# An antibody Fv against a DprA winged helix domain

The surface covered by this binder was a largely helical patch of a DprA winged helix domain-containing protein from the Terrabacteria group. It included a helix rich in charged side chains, a short alanine-rich helix with the loop that follows it, and the C-terminal tail. All structures and binding effects described here were predicted by computation, and none was measured in a laboratory.

Target sequence: MYIMLTKCEFGWTEDEMKRVKEDWRAGVPIEETAAALERPALEVFLLIVDLCERGILKERKGSIYGDKAKCG

Starting Fv: VH: EVKLQQSGAELVKPGASVKLSCTASGFTSTNINIHWVKQRPGQGLEWIGRIFTAYGDIKYDPKFQGKATITVDMYSNIAYLRLTSLTSEDTAVYYCGRWSQLGTGNLWGAGTTVTVSS VL: DIELTQSPSSVPVTLGESVSISCRSSTSLQYTDSRNLLYWFLQRPGQSPQLLIYYASNRASGVSDRFSGSGSGTDFTLRISRVEAGDFGVYYCLQDRGLPLTFGSGTKLEIK

This is the structural model for those sequences.
């Protein structure tokens, strides 16, 4: 038997969830949200999938890459 | 207690290299952003670069490329700043800092004084 | 590089007065509709910097409500009400809108 994601942390605070939702809706790349929350991008992605399944978030243009970028 | 602990002061000769450490302890996550900041005597703050400790994602100010190298030992949660080819311009206090607004608090190390003297 | 211009470079203040400090950016720091990537730090004499304000207007945890940040785009202000002895030092703004991250030149708040 194979059990996936055994090294992921699935707990999220309300403040973390609020930030993920805001960033997703604003077109922010999930790697930037992950860095800001100090969480692995995989965990942010999994939360987004869960929130989309629950109807709290919708798919967006640009997917995980979004359409915003910092100058650099 | 959440804490960034920096290594002790360094007195070094021109042309040498030095490696400074910043130990992150008390964090519930190993995935933190560590910034390195330089402050010359009587001068303002100057950003050197940052590392995201979990993935080794590093960004530098181009002015410090070739001078500074940021690394991390992800097992021990220690970030390092290596400075090479030291000159009097490198005499400064070097801070490590973390300023996340969510989850854990905002912290700065006490700073490490590097004095380059002949 | 994004240049941050702070004014004034120093300001003498009497305890109990209110004071405002300016940070102007060479380019917009707005990232989302509500988020400007501008931070304020205080460095007290002989101490490490301390975060006061993130995203232009949000107080960091444990920071007194005597500190308030405002502004958007290119013009930002830090207001300090009822200045106390612990408020003296150098205030720096920092932008994270673009790489490299850059600090302002600092504003020294000193006792009159």
């Amino acid at each position: 038997m194979y059990i996936m994601l055994t090294k992921c942390e699935f707990g999220w605070t309300e403040d973390e969830m609020k930030r993920v939702k805001e960033d997703w809706r604003a077109g922010v790349p999930i790697e930037e949200t992950a860095a800001a929350l100090e969480r692995p991008a995989l965990e942010v992605f999994l939360l987004i999938v869960d929130l989309c399944e629950r109807g709290i978030l919708k798919e967006r243009k640009g997917s995980i890459y979004g359409d915003k970028a910092k100058c650099g | 207690e959440v804490k960034l602990q920096q290594s002790g002061a360094e007195l070094v000769k021109p042309g040498a290299s030095v490696k400074l450490s910043c130990t992150a302890s008390g964090f519930t996550s190993t995935n933190i952003n560590i910034h390195w900041v330089k402050q010359r005597p009587g001068q303002g703050l100057e950003w050197i670069g940052r590392i995201f400790t979990a993935y080794g994602d590093i960004k530098y100010d181009p002015k410090f490329q070739g001078k500074a190298t940021i690394t991390v030992d992800m097992y021990s949660n220690i970030a390092y700043l290596r400075l090479t080819s030291l000159t009097s311009e490198d005499t400064a206090v070097y801070y490590c800092g973390r300023w996340s607004q969510l989850g854990t608090g905002n912290l700065w190390g006490a700073g490490t004084t590097v004095t380059v003297s002949s | 590089d994004i240049e941050l211009t702070q004014s004034p470079s120093s300001v003498p203040v009497t305890l109990g007065e209110s004071v405002s400090i300016s940070c102007r950016s060479s380019t917009s720091l707005q990232y989302t509709d509500s988020r400007n990537l501008l931070y304020w730090f205080l460095q007290r004499p002989g101490q490490s910097p301390q975060l006061l304000i993130y995203y232009a207007s949000n107080r960091a945890s444990g920071v007194s409500d005597r500190f308030s940040g405002s502004g958007s785009g290119t013009d930002f202000t830090l207001r300090i009400s009822r200045v106390e002895a612990g408020d003296f030092g150098v205030y720096y703004c920092l932008q994270d809108r673009g790489l490299p991250l850059t600090f302002g030149s600092g504003t020294k708040l000193e006792i009159k």

Binder residues are labelled VH or VL, and all others belong to the target. Numbering runs sequentially along each chain and follows no antibody scheme. Each trial mutated the template, meaning the best design up to that point.

## CDR-L3 and the target's tail

Trial 1 combined VH Ile32Asn, VL Asp96Trp and VL Arg97Asp, which according to the prediction made the binder worse at holding the target. In the template, VH Ile32 in CDR-H1 lay against target Glu38. In CDR-L3, VL Asp96 formed a salt bridge with target Lys70, and VL Arg97 hydrogen-bonded to the backbone of Ala69 and Cys71. The variant could not be placed reliably on the target. Tryptophan cannot form that salt bridge, but no single mutation could be blamed.

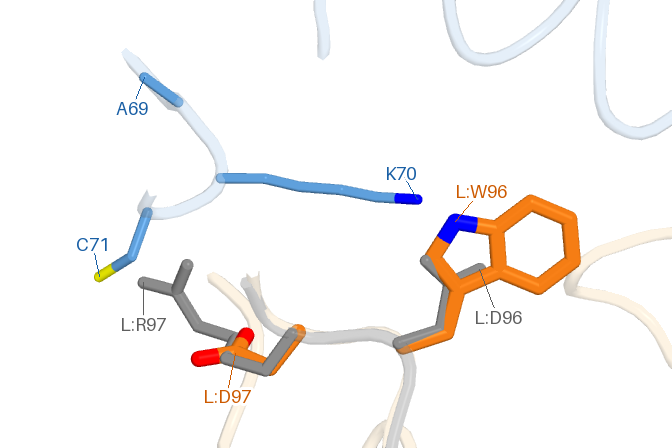
VL Arg97Asp and VL Asp96Trp are overlaid on the template's pose near target Ala69, Lys70 and Cys71, with old side chains gray, new ones orange and target residues blue. These views use one predicted model apiece and draw its polar contacts as dashes; some don't hold up in repeat predictions, and the text doesn't count them.

## CDR-L1 and the VH loops along the helices

In trial 2, VL Arg35Tyr produced a predicted gain in binding and entered the template. This CDR-L1 arginine had formed a salt bridge with target Asp23, but it also pressed against the like-charged Arg19. The tyrosine rested on target Lys18, and relief of charge repulsion may have outweighed the lost bridge. Distant contacts changed too: VH Ser100 met target Glu38 and VH Gln101 gained a backbone hydrogen bond with Ala36, while VH Ser29 and VH Ile32 let go of Glu38.

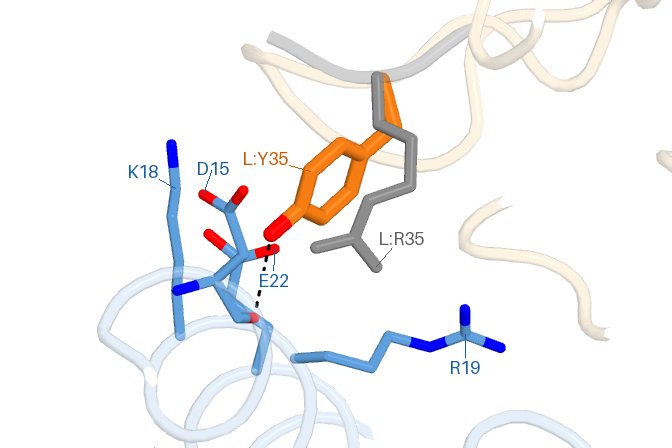
VL Arg35Tyr is shown near target Asp15, Lys18, Arg19 and Glu22, with the earlier binder overlaid on the new pose.

Trial 3 introduced VH Asn31Lys, VL Thr32Ser and VL Ser34Ala, making the modelled interaction weaker than the template's. VH Asn31 had touched target Arg39 and Pro40, whereas lysine kept only Pro40. VL Ser32 stayed against target Glu22 without threonine's hydrogen bond, and VL Ala34, lacking a hydroxyl, lost the bond to Lys18. The missing polar contacts were a plausible cause, although the mutations were not tested separately.

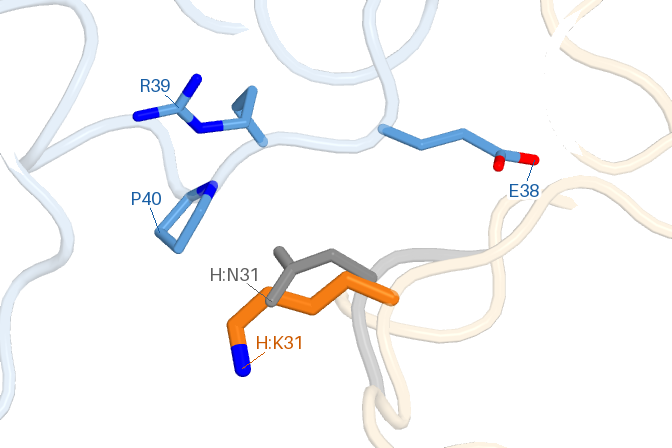
VH Asn31Lys is shown beside target Glu38, Arg39 and Pro40.

Trial 4 tested VL Asp33Pro alone, and the prediction marked it as probably a worse binder. The aspartate had no lasting contact with the target, and the variant gave no dependable bound structure, so the contacts did not explain the result. The template was kept.

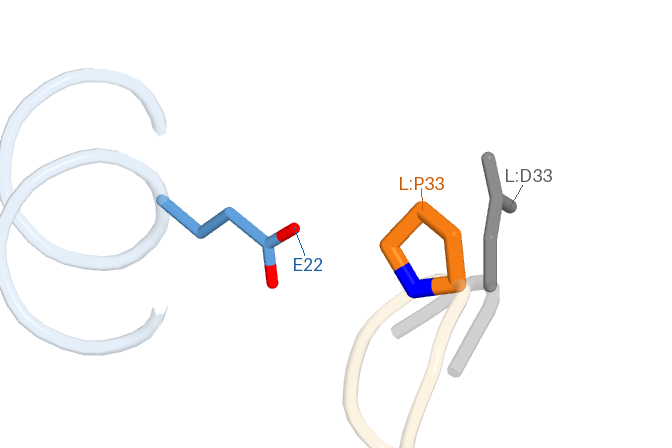
VL Asp33Pro is overlaid on the template's pose near target Glu22.

Trial 5 joined VL Asp33Pro to VH Leu102Ala and VH Thr104Arg, and the binder was predicted to hold the target better. In CDR-H3, VH Leu102 had leaned on target Asp15, Glu16 and Leu37. Alanine kept Leu37 and took over the backbone hydrogen bond with Ala36 from VH Gln101. VH Thr104 had only grazed target Glu38, whereas the longer arginine lay against it, bonded to the backbone of Leu37 and formed a salt bridge with Glu16. A positive charge probably suited this acidic patch.

Meanwhile, VL Pro33 settled against target Glu22, to which the backbone of VL Ser34 gained a hydrogen bond. Since the proline had been unfavorable alone, either its effect depended on context or its partners outweighed it. All three mutations were carried forward.

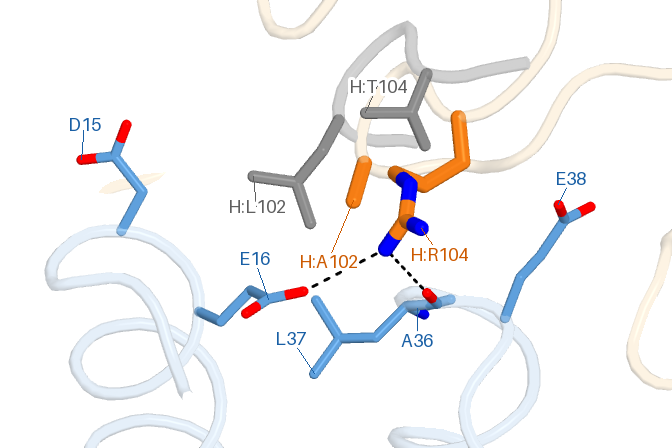
VH Leu102Ala and VH Thr104Arg are shown with target Asp15, Glu16, Ala36, Leu37 and Glu38.

## CDR-H1 and CDR-H2 at the alanine-rich helix

Introduced into the template in trial 6, VH Phe52Ser produced a large loss in predicted binding. The phenylalanine, in CDR-H2, had covered target Ala34, Ala35 and Glu38, and no convincing placement emerged for the variant. Alanines leave a shallow nonpolar surface that suits a broad ring, and a small polar serine was probably a poor substitute.

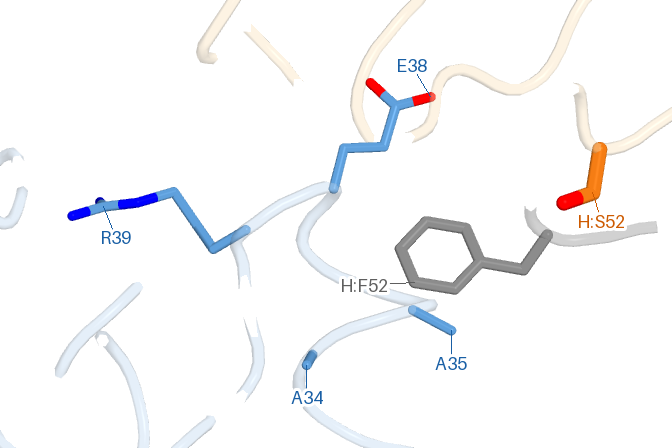
VH Phe52Ser is shown with target Ala34, Ala35, Glu38 and Arg39.

In trial 7, VH Ser29Leu made the computed interaction stronger and joined the template. Neither the template's serine nor the new leucine made sustained contact with the target from this CDR-H1 position. Elsewhere, VL Tyr31 left target Arg19 and gained hydrogen bonds to Glu32 and Lys68, while VH Asn31 lost touch with Glu38 and Arg39. The effect appeared indirect, perhaps acting through loop shape.

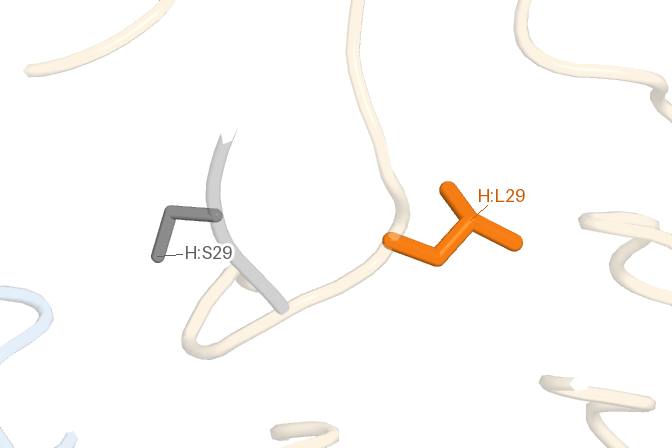
VH Ser29Leu is shown with the earlier binder overlaid on the new pose and no target residue near enough to draw.

Trial 8 brought VH Asn33Arg, predicted to be a far worse binder. This CDR-H1 asparagine had hydrogen-bonded to the backbone of target Ala35 and engaged Glu38 through both its side chain and its backbone. Arginine only skimmed these residues, the binder shifted, and VH Phe52 came away from Ala34 and Glu38. Although its charge complemented the glutamate, arginine was probably too long for the site, and the asparagine stayed.

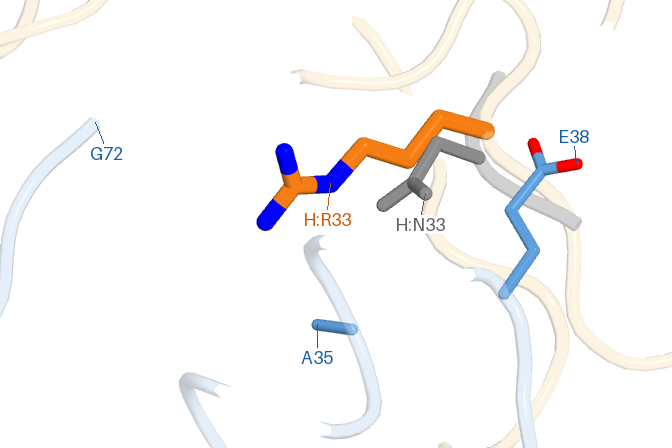
VH Asn33Arg is shown with target Ala35, Glu38 and Gly72.

## CDR-L3, CDR-H2 and CDR-L1 around the site

According to the prediction, VL Gly98Leu in trial 9 left the binder about as good at holding the target as before. The CDR-L3 glycine had scarcely reached target Cys71, while leucine lay against Cys71 and Gly72. Chain ends are often mobile, which may be why the extra contact earned little. The mutation was not retained.

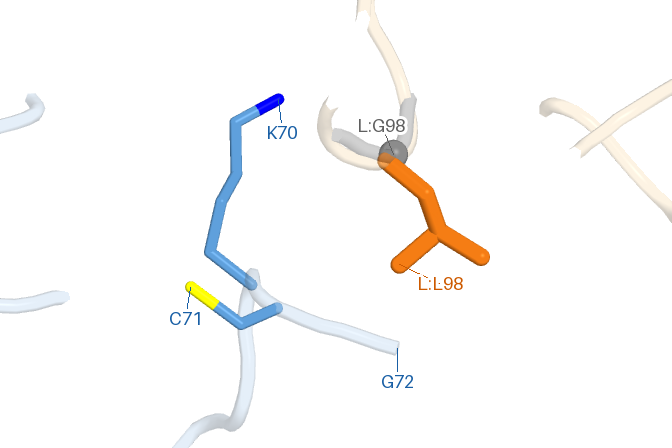
VL Gly98Leu is shown beside target Lys70, Cys71 and Gly72.

In trial 10, VH Tyr55Leu produced essentially no net change in modelled binding. The CDR-H2 tyrosine had rested on target Ala41, and leucine rested on Glu31 instead. One contact apparently compensated for the other, and the template kept its tyrosine.

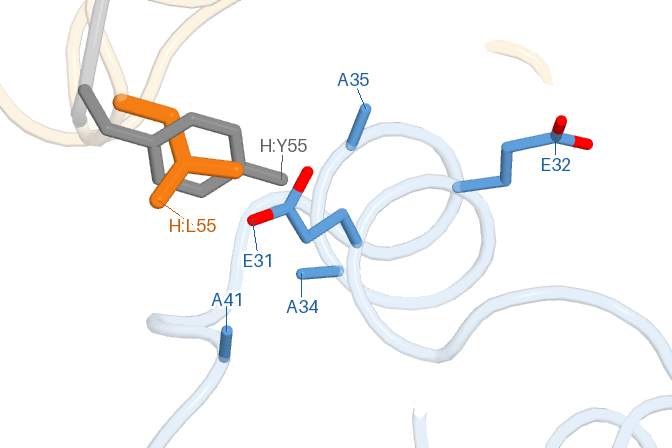
VH Tyr55Leu is shown with target Glu31, Glu32, Ala34, Ala35 and Ala41.

Relative to the template, VL Ser34Tyr in trial 11 weakened the predicted interaction. Serine had hydrogen-bonded to target Lys18 and Glu22, whereas tyrosine touched both without bonding. Nearby, VL Tyr31 lost its bonds to target Glu32 and Lys68. The result suggested that the hydroxyl had to sit close to the backbone, consistent with the alanine variant in trial 3.

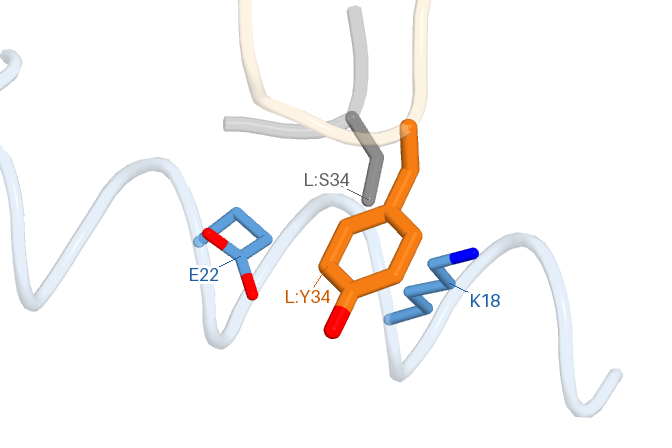
VL Ser34Tyr is shown with target Lys18 and Glu22.

## CDR-H3 and CDR-L1 at the charged helix

Trial 12 combined VH Ile32Gly, VH Ser100Tyr and VH Arg104Tyr, and the computed verdict was a far worse binder. All three template residues had contacted target Glu38. VH Ser100 had also bonded to the backbone of Ala36, and VH Arg104 had paired with Glu16. The variant had no trustworthy bound structure, so lost packing, crowding and lost charge all remained possible causes.

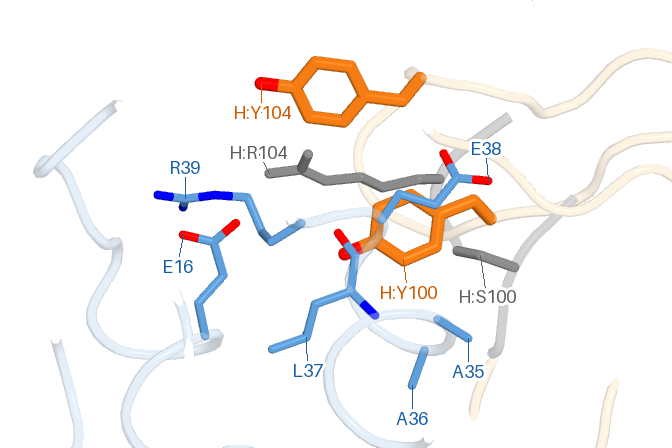
VH Ser100Tyr and VH Arg104Tyr are overlaid on the template's pose near target Glu16 and Ala35 through Arg39.

In trial 13, VH Arg104Tyr, VL Thr32Arg and VL Pro33His were together predicted to make the binder much worse at holding the target. VH Tyr104 lay against target Glu16, Leu37 and Glu38, but offered Glu16 a hydrogen bond in place of the salt bridge. Both VL positions gave up target Glu22, with the arginine moving to Ala26 and the histidine finding no stable partner. Trials 12 and 13 both hinted that VH Arg104 mattered, but neither isolated it, and neither changed the template.

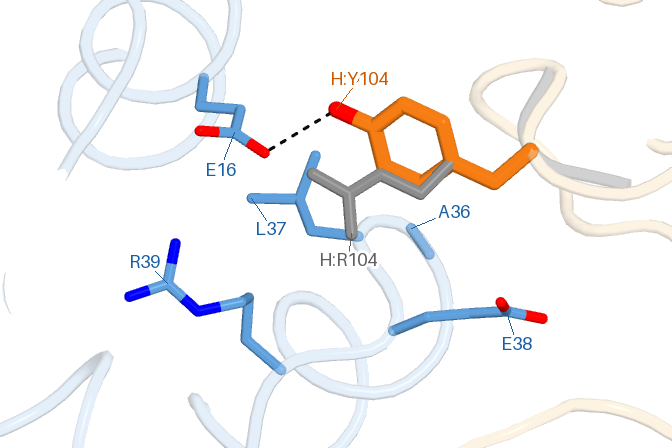
VH Arg104Tyr is shown with target Glu16 and Ala36 through Arg39.

Introduced in trial 14, VL Tyr35Asn produced a loss in computed binding. In this template the tyrosine stretched along target Lys18, Arg19 and Glu22 and bonded to the backbone of Arg19. Asparagine hardly reached the helix, and VL Thr32 and VL Ser34 lost hydrogen bonds to Glu22 and Lys18, respectively. Together with trial 2, this suggested that the ring's size mattered as well as its lack of charge.

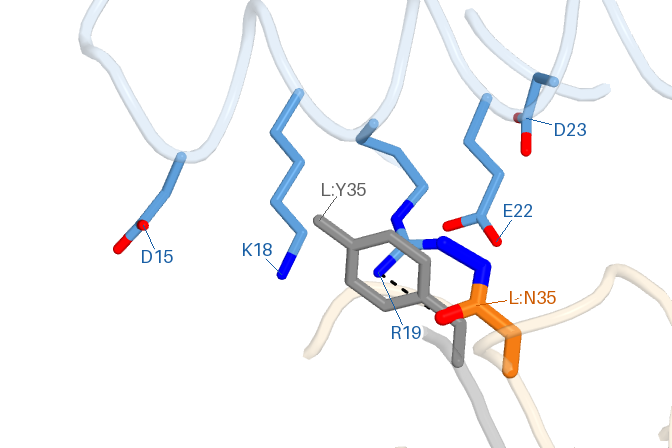
VL Tyr35Asn is shown with target Asp15, Lys18, Arg19, Glu22 and Asp23.

## CDR-H2 facing target Ala35

In trial 15, VH Arg50Leu made the modelled interaction far weaker than the template's. Arginine had only brushed target Ala35, and leucine made no persistent contact, so direct contacts could not explain so large an effect. However, VH Asn33 lost a hydrogen bond to target Glu38, VH Phe52 drew away from the same residue, and VH Gln101 left Ala36. The arginine may have positioned its neighbors or supplied favorable charge near an acidic surface.

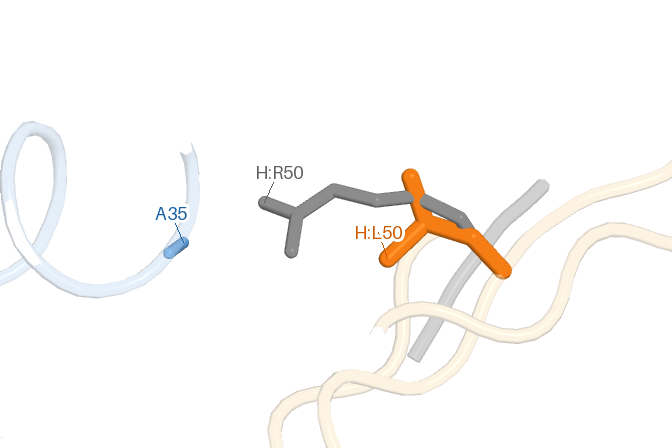
VH Arg50Leu is shown near target Ala35.

Trial 16 tested VH Phe52Val, which the prediction rated as probably a worse binder, leaving the template unchanged. Valine kept the contact with target Ala35 but not those with Ala34 and Glu38. The penalty was milder than that of serine on an earlier template, suggesting that a small nonpolar side chain did part of the ring's work.

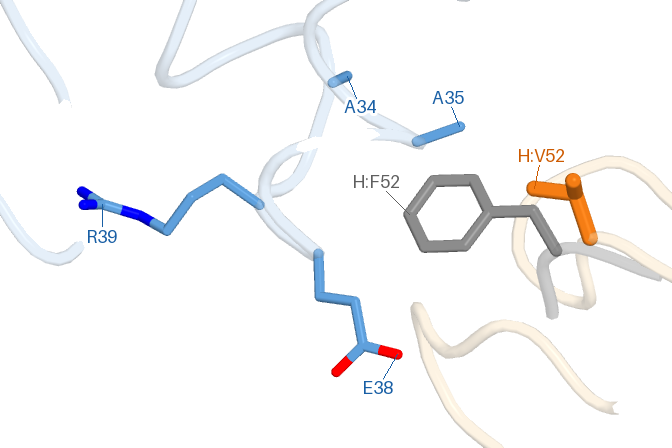
VH Phe52Val is shown with target Ala34, Ala35, Glu38 and Arg39.

## The whole interface

The best design was the template established in trial 7, carrying VH Ser29Leu, VH Leu102Ala, VH Thr104Arg, VL Asp33Pro and VL Arg35Tyr. It was predicted to bind far better than the start, although confidence in its modelled interface was only moderate.

Final Fv: VH: EVKLQQSGAELVKPGASVKLSCTASGFTLTNINIHWVKQRPGQGLEWIGRIFTAYGDIKYDPKFQGKATITVDMYSNIAYLRLTSLTSEDTAVYYCGRWSQAGRGNLWGAGTTVTVSS VL: DIELTQSPSSVPVTLGESVSISCRSSTSLQYTPSYNLLYWFLQRPGQSPQLLIYYASNRASGVSDRFSGSGSGTDFTLRISRVEAGDFGVYYCLQDRGLPLTFGSGTKLEIK

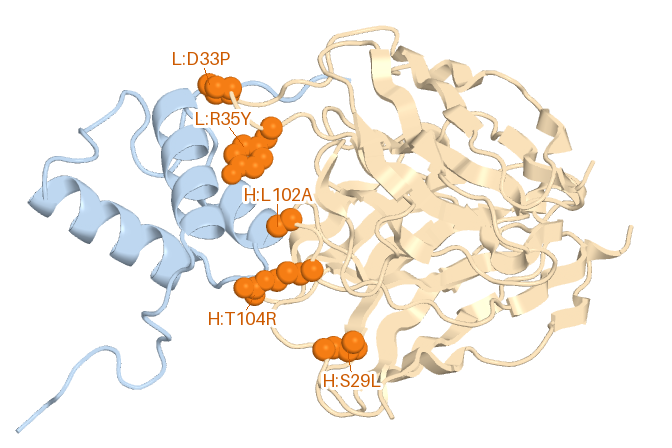
The final complex is shown with the target pale blue, the binder pale orange and the side chains that differ from the start as orange spheres.

Around target Ala34 to Glu38, the predictions favored a broad aromatic ring at VH 52 and a compact hydrogen-bonding side chain at VH 33, with arginine retained at VH 50. In CDR-H3, VH Arg98, which was never varied, paired with target Glu38. The preferred loop also had small residues at VH 100 and VH 102 bonding to the backbone of Ala36, and arginine at VH 104 reaching Glu16, although these were tested only in combinations.

Along target Lys18, Arg19 and Glu22, the predictions favored a large neutral ring at VL 35 and a short hydroxyl side chain at VL 34. VL Thr32 and VL Pro33 completed that contact, with less certain individual value. Leucine at VH 29 was preferred without steadily touching the target, while VH 55 and VL 98 accepted leucine with little effect.

The predictions argued against shrinking the rings at VH 52 and VL 35, putting bulky side chains in place of the short polar ones at VH 33 and VL 34, and placing positive charge against target Arg19. They also warned against treating a residue such as VH Arg50 as dispensable merely because it made little contact with the target.